Redesigning a nanobody against a putative addiction module antidote protein

The target was a putative addiction module antidote protein from Alphaproteobacteria: MTIKTKPFRPGDHIQTAEDVIVFIEAAMEEVGPENIKPLLRAIADSVGMTALAEKSGLTRAGLYRALSEEGDPKLSTLTAILDSLGLQLQVVPKEAA

The starting nanobody, numbered sequentially along its chain, was: QVQLVESGGGVVQTGDSLMLSCTVSGHTISRYLVGWFRQTPRKQREFVAAISNARGETIYGNSVKGRFTVSRDNAKNMVYLRMNSLKPEDTAVYFCAVWAGIETPDGKLVLYAYWGQGTQVTVSS

Computed backbone of the complex, before any changes:
């Protein structure tokens, strides 16, 4: 499942569900890629840790530990979490020096 | 349906503090993340800060870390953004937005977002 987006328009507010990707992309731009775990923790809390754990093949405690500040999840664990949220990893060129 | 109302904007001086609030109302949302964004002519949708309502997980944009604090009052369904040490570059329209996850009857997690109308903050020198 892919998260779908809708253009942001100042002064409007939307009363229906829409894709959250615009919000996630903006947040990642400002917090940087090294801070993805805190972002995913907050998202996990908002969708429900138990539900996300079940979809990801983890226990609730395992999911919490994987996303903790001390956590260092396997790549397979991270991709399972992202997939359950309708997200995927994408490789993009680094900005040239 | 989720509805968002921002308040607390205004004109302040460099170095002042200001607190914005966002009232989150609507049917059936038990878990959500509230985010603050700001917009200027130079930068659309700059992420400022966010807080999850259940566990209080916080995230700050690098330009505001250490100066701004996000907090929540779940009994009132409110989220606050306290802005300290304001600078002219903090001048913007500030929006709150909510991410909410719903598990559908068929077991899928569906993510959606709602946006507020925005409140103007102007920081003069």
């Amino acid at each position: 499942m892919t998260i779908k987006t809708k253009p942001f328009r100042p002064g409007d507010h939307i009363q229906t569900a829409e894709d959250v990707i615009v919000f996630i992309e903006a947040a990642m731009e400002e917090v940087g890629p090294e801070n993805i775990k805190p972002l995913l923790r907050a998202i996990a809390d908002s969708v429900g840790m138990t539900a996300l754990a079940e979809k990801s093949g983890l226990t609730r405690a395992g999911l919490y530990r994987a996303l903790s500040e001390e956590g260092d999840p396997k790549l397979s664990t991270l991709t399972a979490i992202l997939d359950s949220l309708g997200l995927q990893l994408q490789v993009v060129p680094k900005e040239a020096a | 349906q989720v509805q968002l109302v921002e308040s607390g904007g205004g004109v302040v001086q460099t170095g002042d503090s200001l607190m914005l609030s966002c009232t989150v109302s609507g049917h059936t949302i038990s878990r959500y993340l509230v985010g603050w964004f700001r917009q200027t002519p130079r930068k659309q949708r700059e992420f400022v800060a966010a807080i999850s309502n259940a566990r209080g997980e916080t995230i700050y944009g690098n330009s505001v870390k250490g100066r701004f604090t996000v907090s929540r009052d779940n009994a009132k369904n409110m989220v606050y953004l306290r802005m300290n040490s304001l600078k002219p570059e903090d001048t913007a329209v500030y929006f709150c937005a909510v991410w909410a996850g719903i598990e559908t009857p068929d077991g899928k997690l569906v993510l959606y977002a709602y946006w507020g109308q925005g409140t103007q903050v102007t920081v003069s020198s």

All structures and binding changes came from computer predictions of each variant's interface, not from measurements.

The first design put threonine in place of the binder's Tyr32 and phenylalanine in place of Ala113, and was flagged as probably far looser than the starting nanobody. The original residues had only grazed the target's Ser46 and Asp19, respectively. The variant could not be placed reliably, leaving the cause unclear.

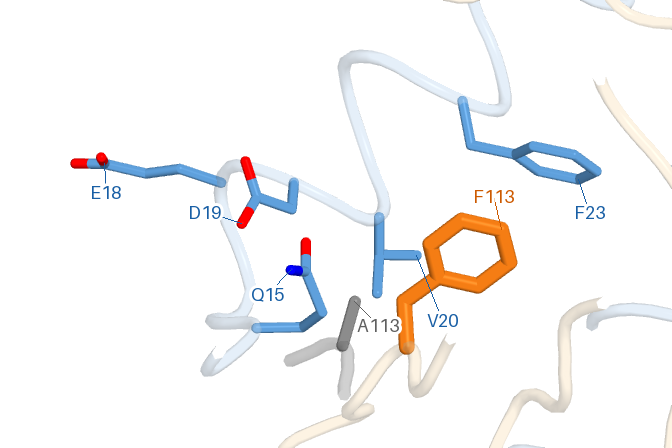
Phenylalanine in place of Ala113 near target Asp19 and Val20, with the old side chain gray, the new one orange and target residues blue, as in all close-ups. Here and below, any dashes link polar atoms that lie close in one sampled model; the text goes by what most predictions agree on, which may be fewer bonds.

With phenylalanine in place of Arg31 and tryptophan in place of Tyr114, binding was predicted to weaken greatly. Arg31, in CDR1, had rested against the target's Ser46 and Gly48, while Tyr114 had no lasting contact. No dependable pose emerged to show which substitution mattered.

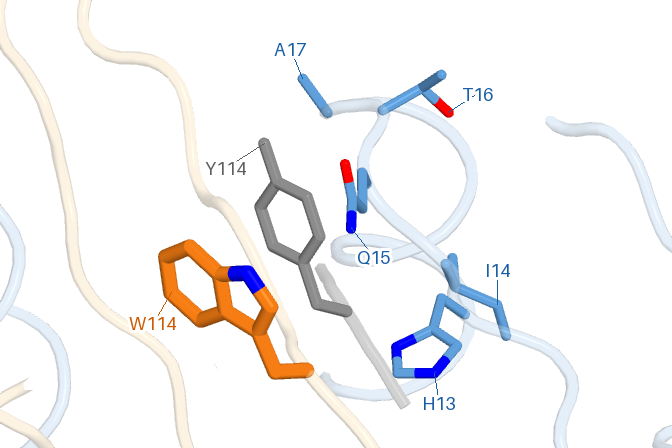
Tryptophan in place of Tyr114, near target His13, Ile14 and Gln15.

Glycine in place of Ala54, together with leucine in place of Trp99, raised predicted affinity. In CDR3, Trp99 had lain against the target's Phe23, whereas leucine reached Val20, Phe23, Ile24, Ile43 and Val47. A smaller, branched side chain plausibly fitted this hydrophobic patch better. The pose shifted, bringing the binder's Leu33 onto target Ile43, and position 54 lost its faint touch on target Asp45. Neither substitution could take sole credit, and both were carried forward as the running best.

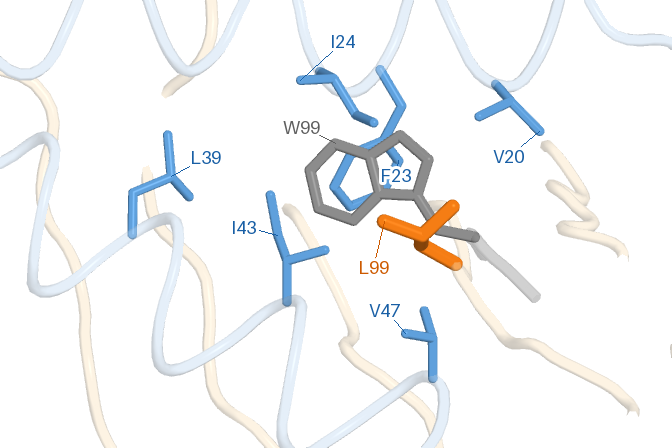
Leucine in place of Trp99, among target Val20, Phe23, Ile24, Ile43 and Val47.

For tyrosine in place of Gly54 and proline in place of Tyr112, expected binding was much weaker than the running best's. Tyr54 gained a backbone hydrogen bond with the target's Asp45, and Pro112 settled against target Gln15. However, the binder's Leu99 and Leu109 lost target Ile24 and Leu52, respectively, suggesting that proline's rigid backbone disturbed CDR3.

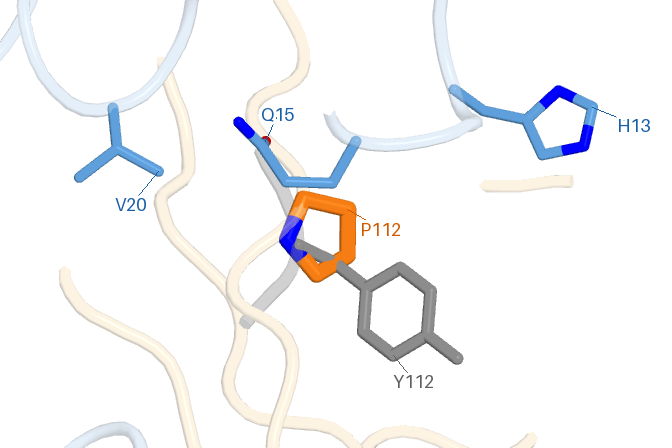
Proline in place of Tyr112, near target His13, Gln15 and Val20.

Serine in place of Tyr32 and asparagine in place of Leu111 were flagged as probably far looser than the running best. Position 32 still only brushed the target's Ser46. Leu111 had covered target Val20, Val47 and Leu85, and asparagine kept just the valines. Burying a polar amide against such nonpolar groups is generally costly, which may explain the decline.

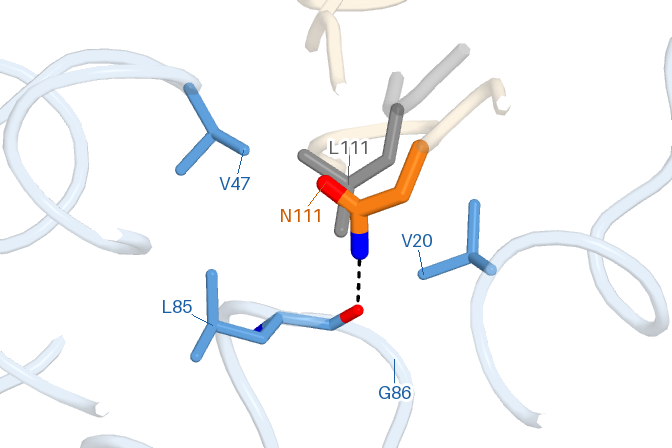
Asparagine in place of Leu111, beside target Val20, Val47 and Leu85.

If arginine was introduced in place of Leu33 and serine in place of Ala113, modelled binding fell sharply. Leu33 had sat against the target's Phe23 and Ile43, and Ala113 against its Asp19 and Val20. The new pose was too uncertain to read, although a charge would be expected to suit Leu33's oily surroundings poorly.

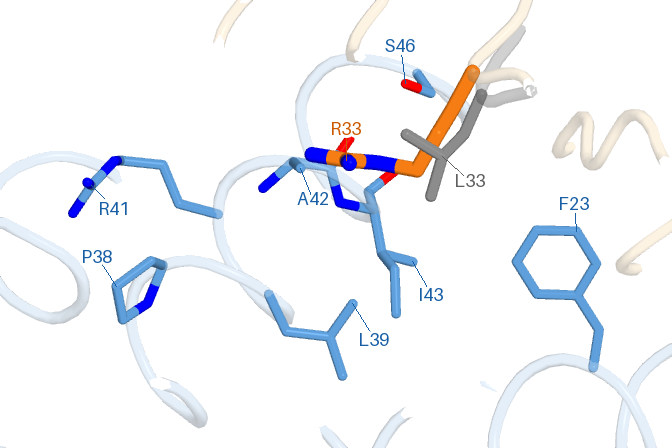
Arginine in place of Leu33, laid onto the earlier pose, near target Phe23, Leu39 and Ile43.

Tryptophan in place of Val98, with leucine in place of Ala100, lowered predicted affinity greatly. Despite their bulk, the new CDR3 residues still only skimmed the target's Phe23 and Val47, respectively. Between them, Leu99 lost target Ile24, so larger neighbors may have nudged it out of position.

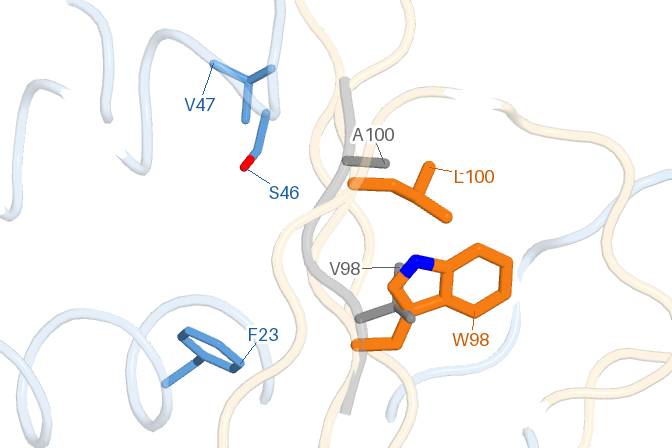
Tryptophan in place of Val98 and leucine in place of Ala100, near target Phe23, Ser46 and Val47.

For proline in place of Leu33 and valine in place of Ile59, the expectation was much weaker binding. Leu33 had met the target's Phe23 and Ile43, and Ile59, in CDR2, its Leu39. No trustworthy pose was found. Both substitutions shortened a hydrophobic contact residue, and proline could also have distorted CDR1.

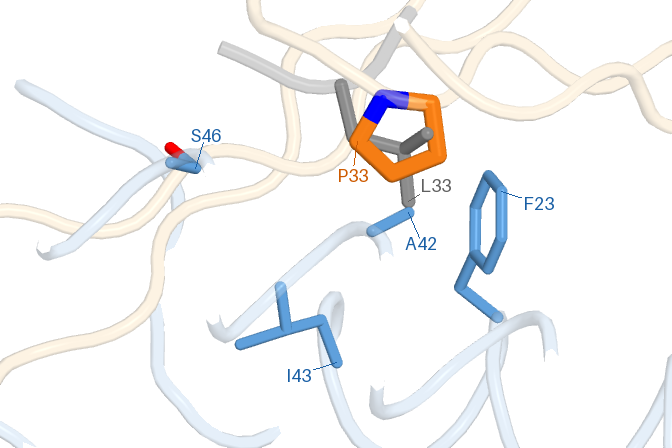
Proline in place of Leu33, near target Phe23, Ala42 and Ile43.

Threonine in place of Ser52 and glutamate in place of Arg55 were flagged as probably indistinguishable from the running best, which was kept. Arg55 had lain along the target's Asp45 and hydrogen-bonded to its Tyr64, while glutamate made no lasting contact. Thr52 picked up target Ala42, and Leu111 gained a backbone hydrogen bond with target Ala17. Either these gains compensated or the arginine had contributed little.

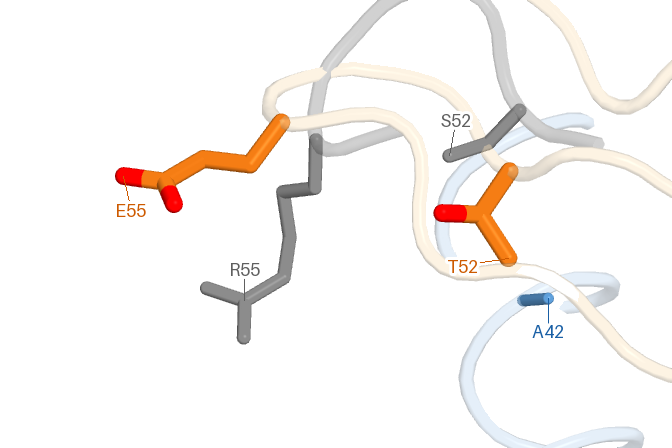
Glutamate in place of Arg55 and threonine in place of Ser52, with target Ala42 and the old binder laid onto the new pose.

When valine went in place of Ile59 and leucine in place of Gly101, binding was predicted to weaken greatly. Val59 kept the target's Leu39 and added its Val31, and Leu101 pressed on target Val47, which glycine had hardly reached. Yet the pose shifted, and Leu109 lost target Leu52. CDR3 may have needed glycine's small size or flexibility.

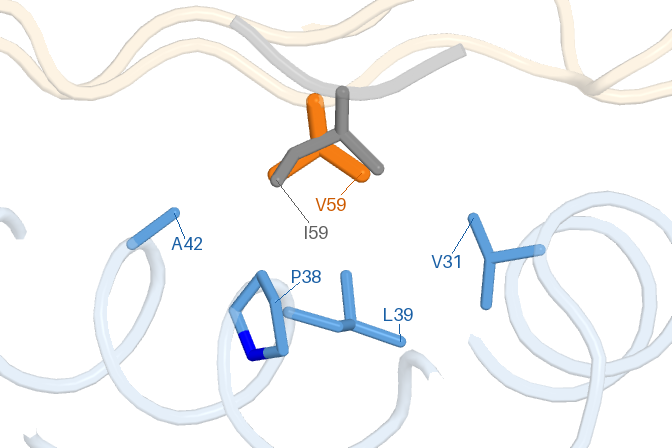
Valine in place of Ile59, near target Val31, Pro38 and Leu39.

Tryptophan in place of Leu99, paired with isoleucine in place of Ala100, cut predicted affinity sharply. This removed the leucine that spanned the hydrophobic patch and added bulk beside the target's Ser46 and Val47. No reliable pose remained. Since the starting nanobody had been placed with Trp99, tryptophan alone seemed an incomplete explanation.

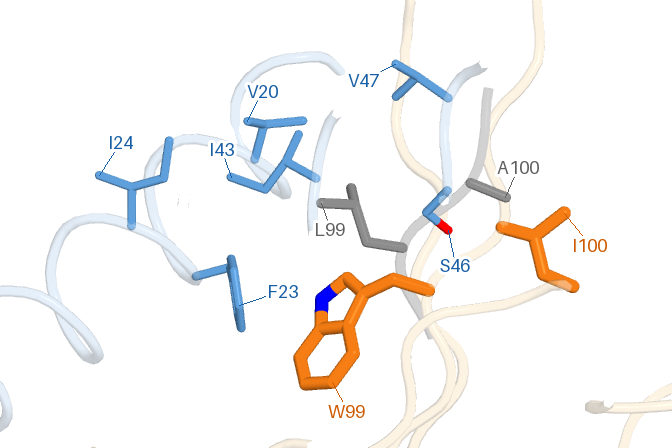
Tryptophan in place of Leu99 and isoleucine in place of Ala100, near target Phe23, Ile43 and Val47.

For phenylalanine in place of Gly101 and isoleucine in place of Tyr114, expected binding was weaker than the running best's. Phe101 reached the target's Ile43, Ser46, Val47 and Leu85, but Leu111 lost target Val47 and Leu109 lost target Leu52. Position 114 also gave up target Gln15. The new ring appeared to displace existing contacts as it made its own.

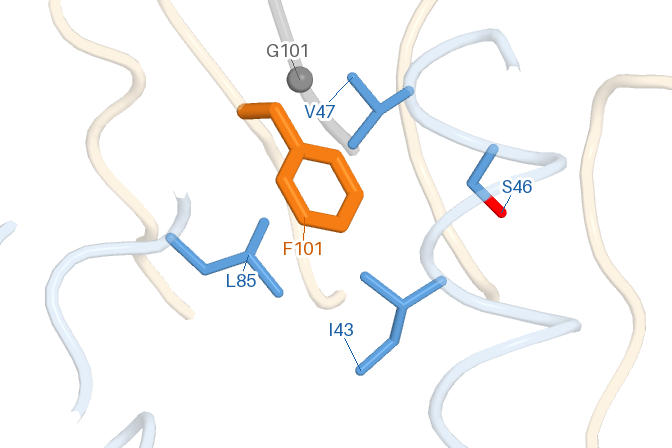
Phenylalanine in place of Gly101, against target Ile43, Ser46, Val47 and Leu85.

Isoleucine in place of Glu57 and serine in place of Tyr112 were flagged as probably looser than the running best. Glu57 had formed a salt bridge with the target's Arg41. Isoleucine lay against target Arg41, Ala42 and Asp45 but could not pair with a charge, a plausible cost. Position 112 stayed marginal to the interface.

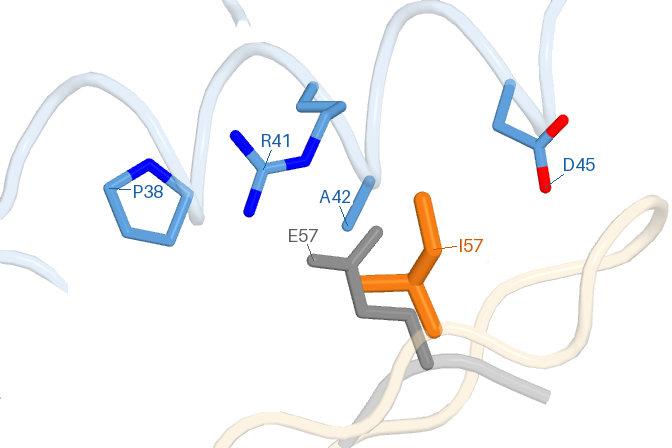
Isoleucine in place of Glu57, near target Arg41, Ala42 and Asp45.

With glycine in place of Ser52 and serine in place of Leu99, modelled binding weakened greatly. Ser52 had only brushed the target's Ser46, while Leu99 had filled the patch around its Phe23. The complex could not be modelled with confidence, but a short, polar serine would presumably leave that patch poorly covered.

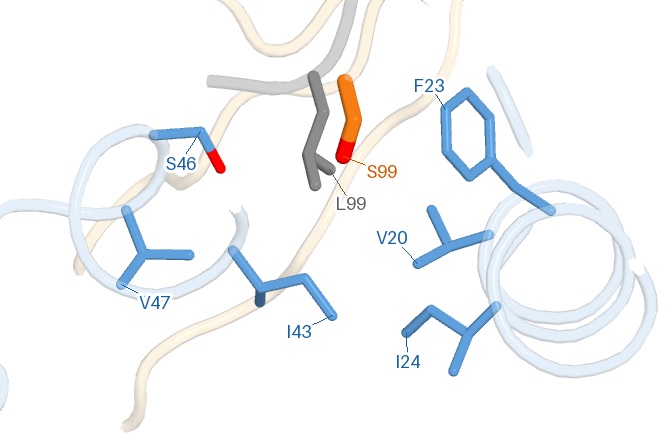
Serine in place of Leu99, near target Val20, Phe23, Ile24 and Ile43.

Phenylalanine in place of Leu33, with lysine in place of Arg55, lowered predicted affinity. The ring kept the target's Phe23 and Ile43 and added its Leu39, Ala42 and Ser46. Lysine retained the hydrogen bond to target Tyr64 but left Asp45. Elsewhere, the framework's Trp115 lost target Asp19 and Val22, hinting that the larger ring changed how the nanobody sat.

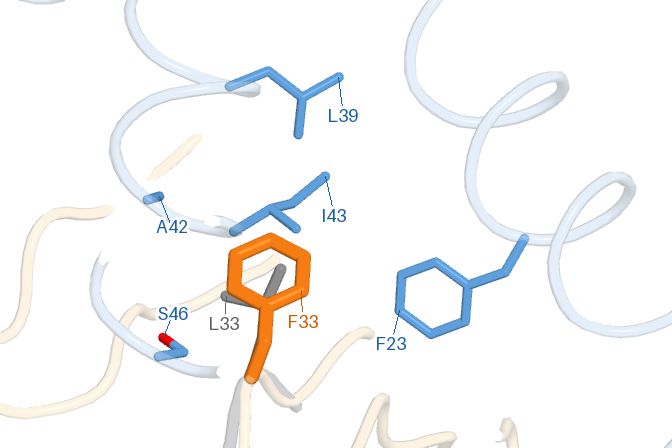
Phenylalanine in place of Leu33, among target Phe23, Leu39, Ala42, Ile43 and Ser46.

For threonine in place of Ala100 and arginine in place of Lys108, expected binding was on par with the running best's, and neither was kept. Threonine skimmed the target's Ser46 and Val47 as alanine had, and position 108 lost only a glancing contact with target Lys55. Modest changes at these edges seemed tolerated.

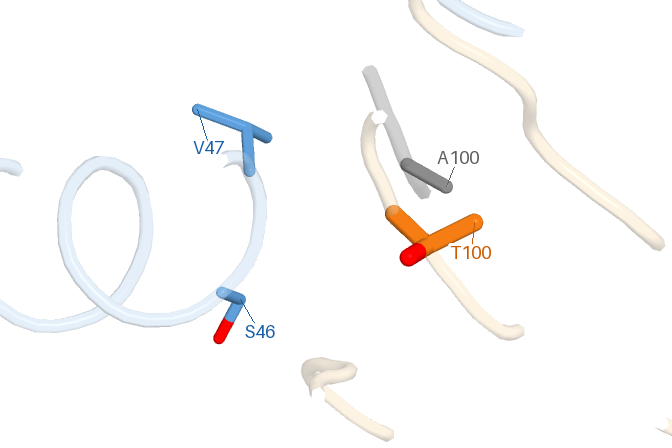
Threonine in place of Ala100, near target Ser46 and Val47.

Serine in place of Ile29 and threonine in place of Asn53 were flagged as probably tighter than the running best, and both were carried forward. Neither position made steady contact with the target before or after, so the contacts did not explain the gain. An effect on the shape of CDR1 or CDR2 was possible.

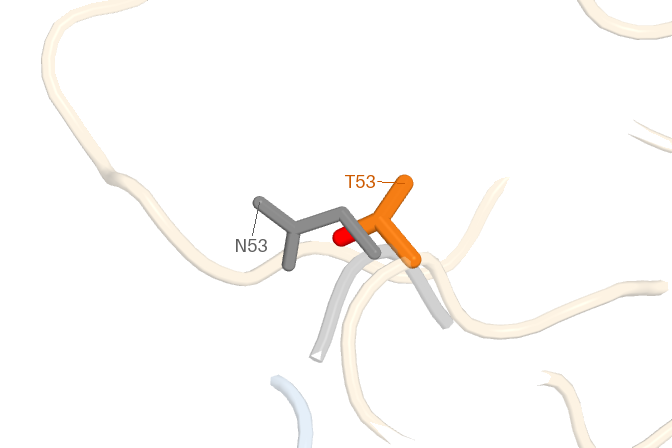
Threonine in place of Asn53, with no target residue close enough to draw.

If leucine was introduced in place of Gly35 and proline in place of Leu109, predicted binding fell steeply. Leu109 had rested on the target's Ala51 and Leu52, whereas proline only grazed its Val47, Gly48 and Ser84. Position 35 lost its light touch on target Phe23, and as the pose shifted, Leu33 and Leu99 lost that ring too. Either substitution could have unseated the nanobody.

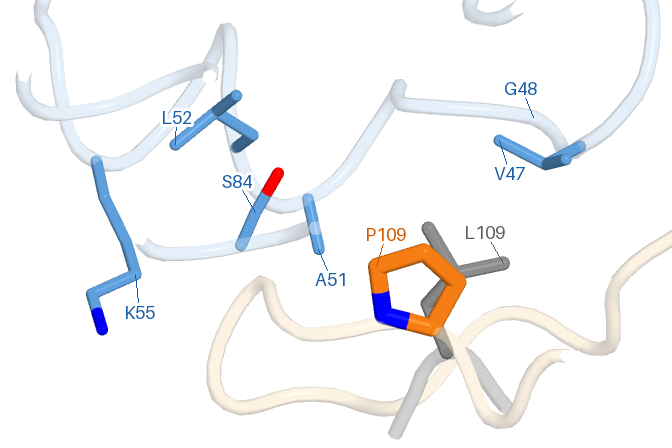
Proline in place of Leu109, near target Val47, Gly48, Ala51 and Leu52.

The best design overall carried Ser29, Thr53, Gly54 and Leu99. It was predicted to bind far better than the starting nanobody, with moderate confidence in its interface. Its sequence was: QVQLVESGGGVVQTGDSLMLSCTVSGHTSSRYLVGWFRQTPRKQREFVAAISTGRGETIYGNSVKGRFTVSRDNAKNMVYLRMNSLKPEDTAVYFCAVLAGIETPDGKLVLYAYWGQGTQVTVSS

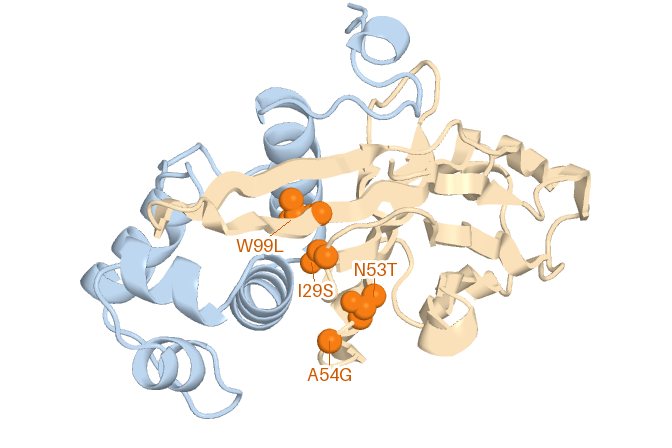
The final complex, with the target pale blue, the binder pale orange and side chains that differ from the start as orange spheres.

The predictions favored medium-sized hydrophobic side chains against this target's helices: leucine at binder position 99 for the patch of Val20, Phe23, Ile24, Ile43 and Val47, at 33 for Phe23 and Ile43, at 111 for Val20 and Val47, and at 109 for Ala51 and Leu52. The framework's Phe37, Phe47 and Trp115, never varied, covered the helix bearing target Phe23. Around the rim, the models favored an acidic residue at 57 facing target Arg41, and showed the binder's Lys43 and Lys65 pairing with target Glu30 and Glu34.

The predictions disfavored polar or charged residues at 33, 99 and 111, bulk at 33 and 98 through 101, and proline at 33, 109 and 112. Because substitutions came in pairs, each preference remained an inference, but new contacts were repeatedly a poor trade when they came with the loss of existing hydrophobic ones.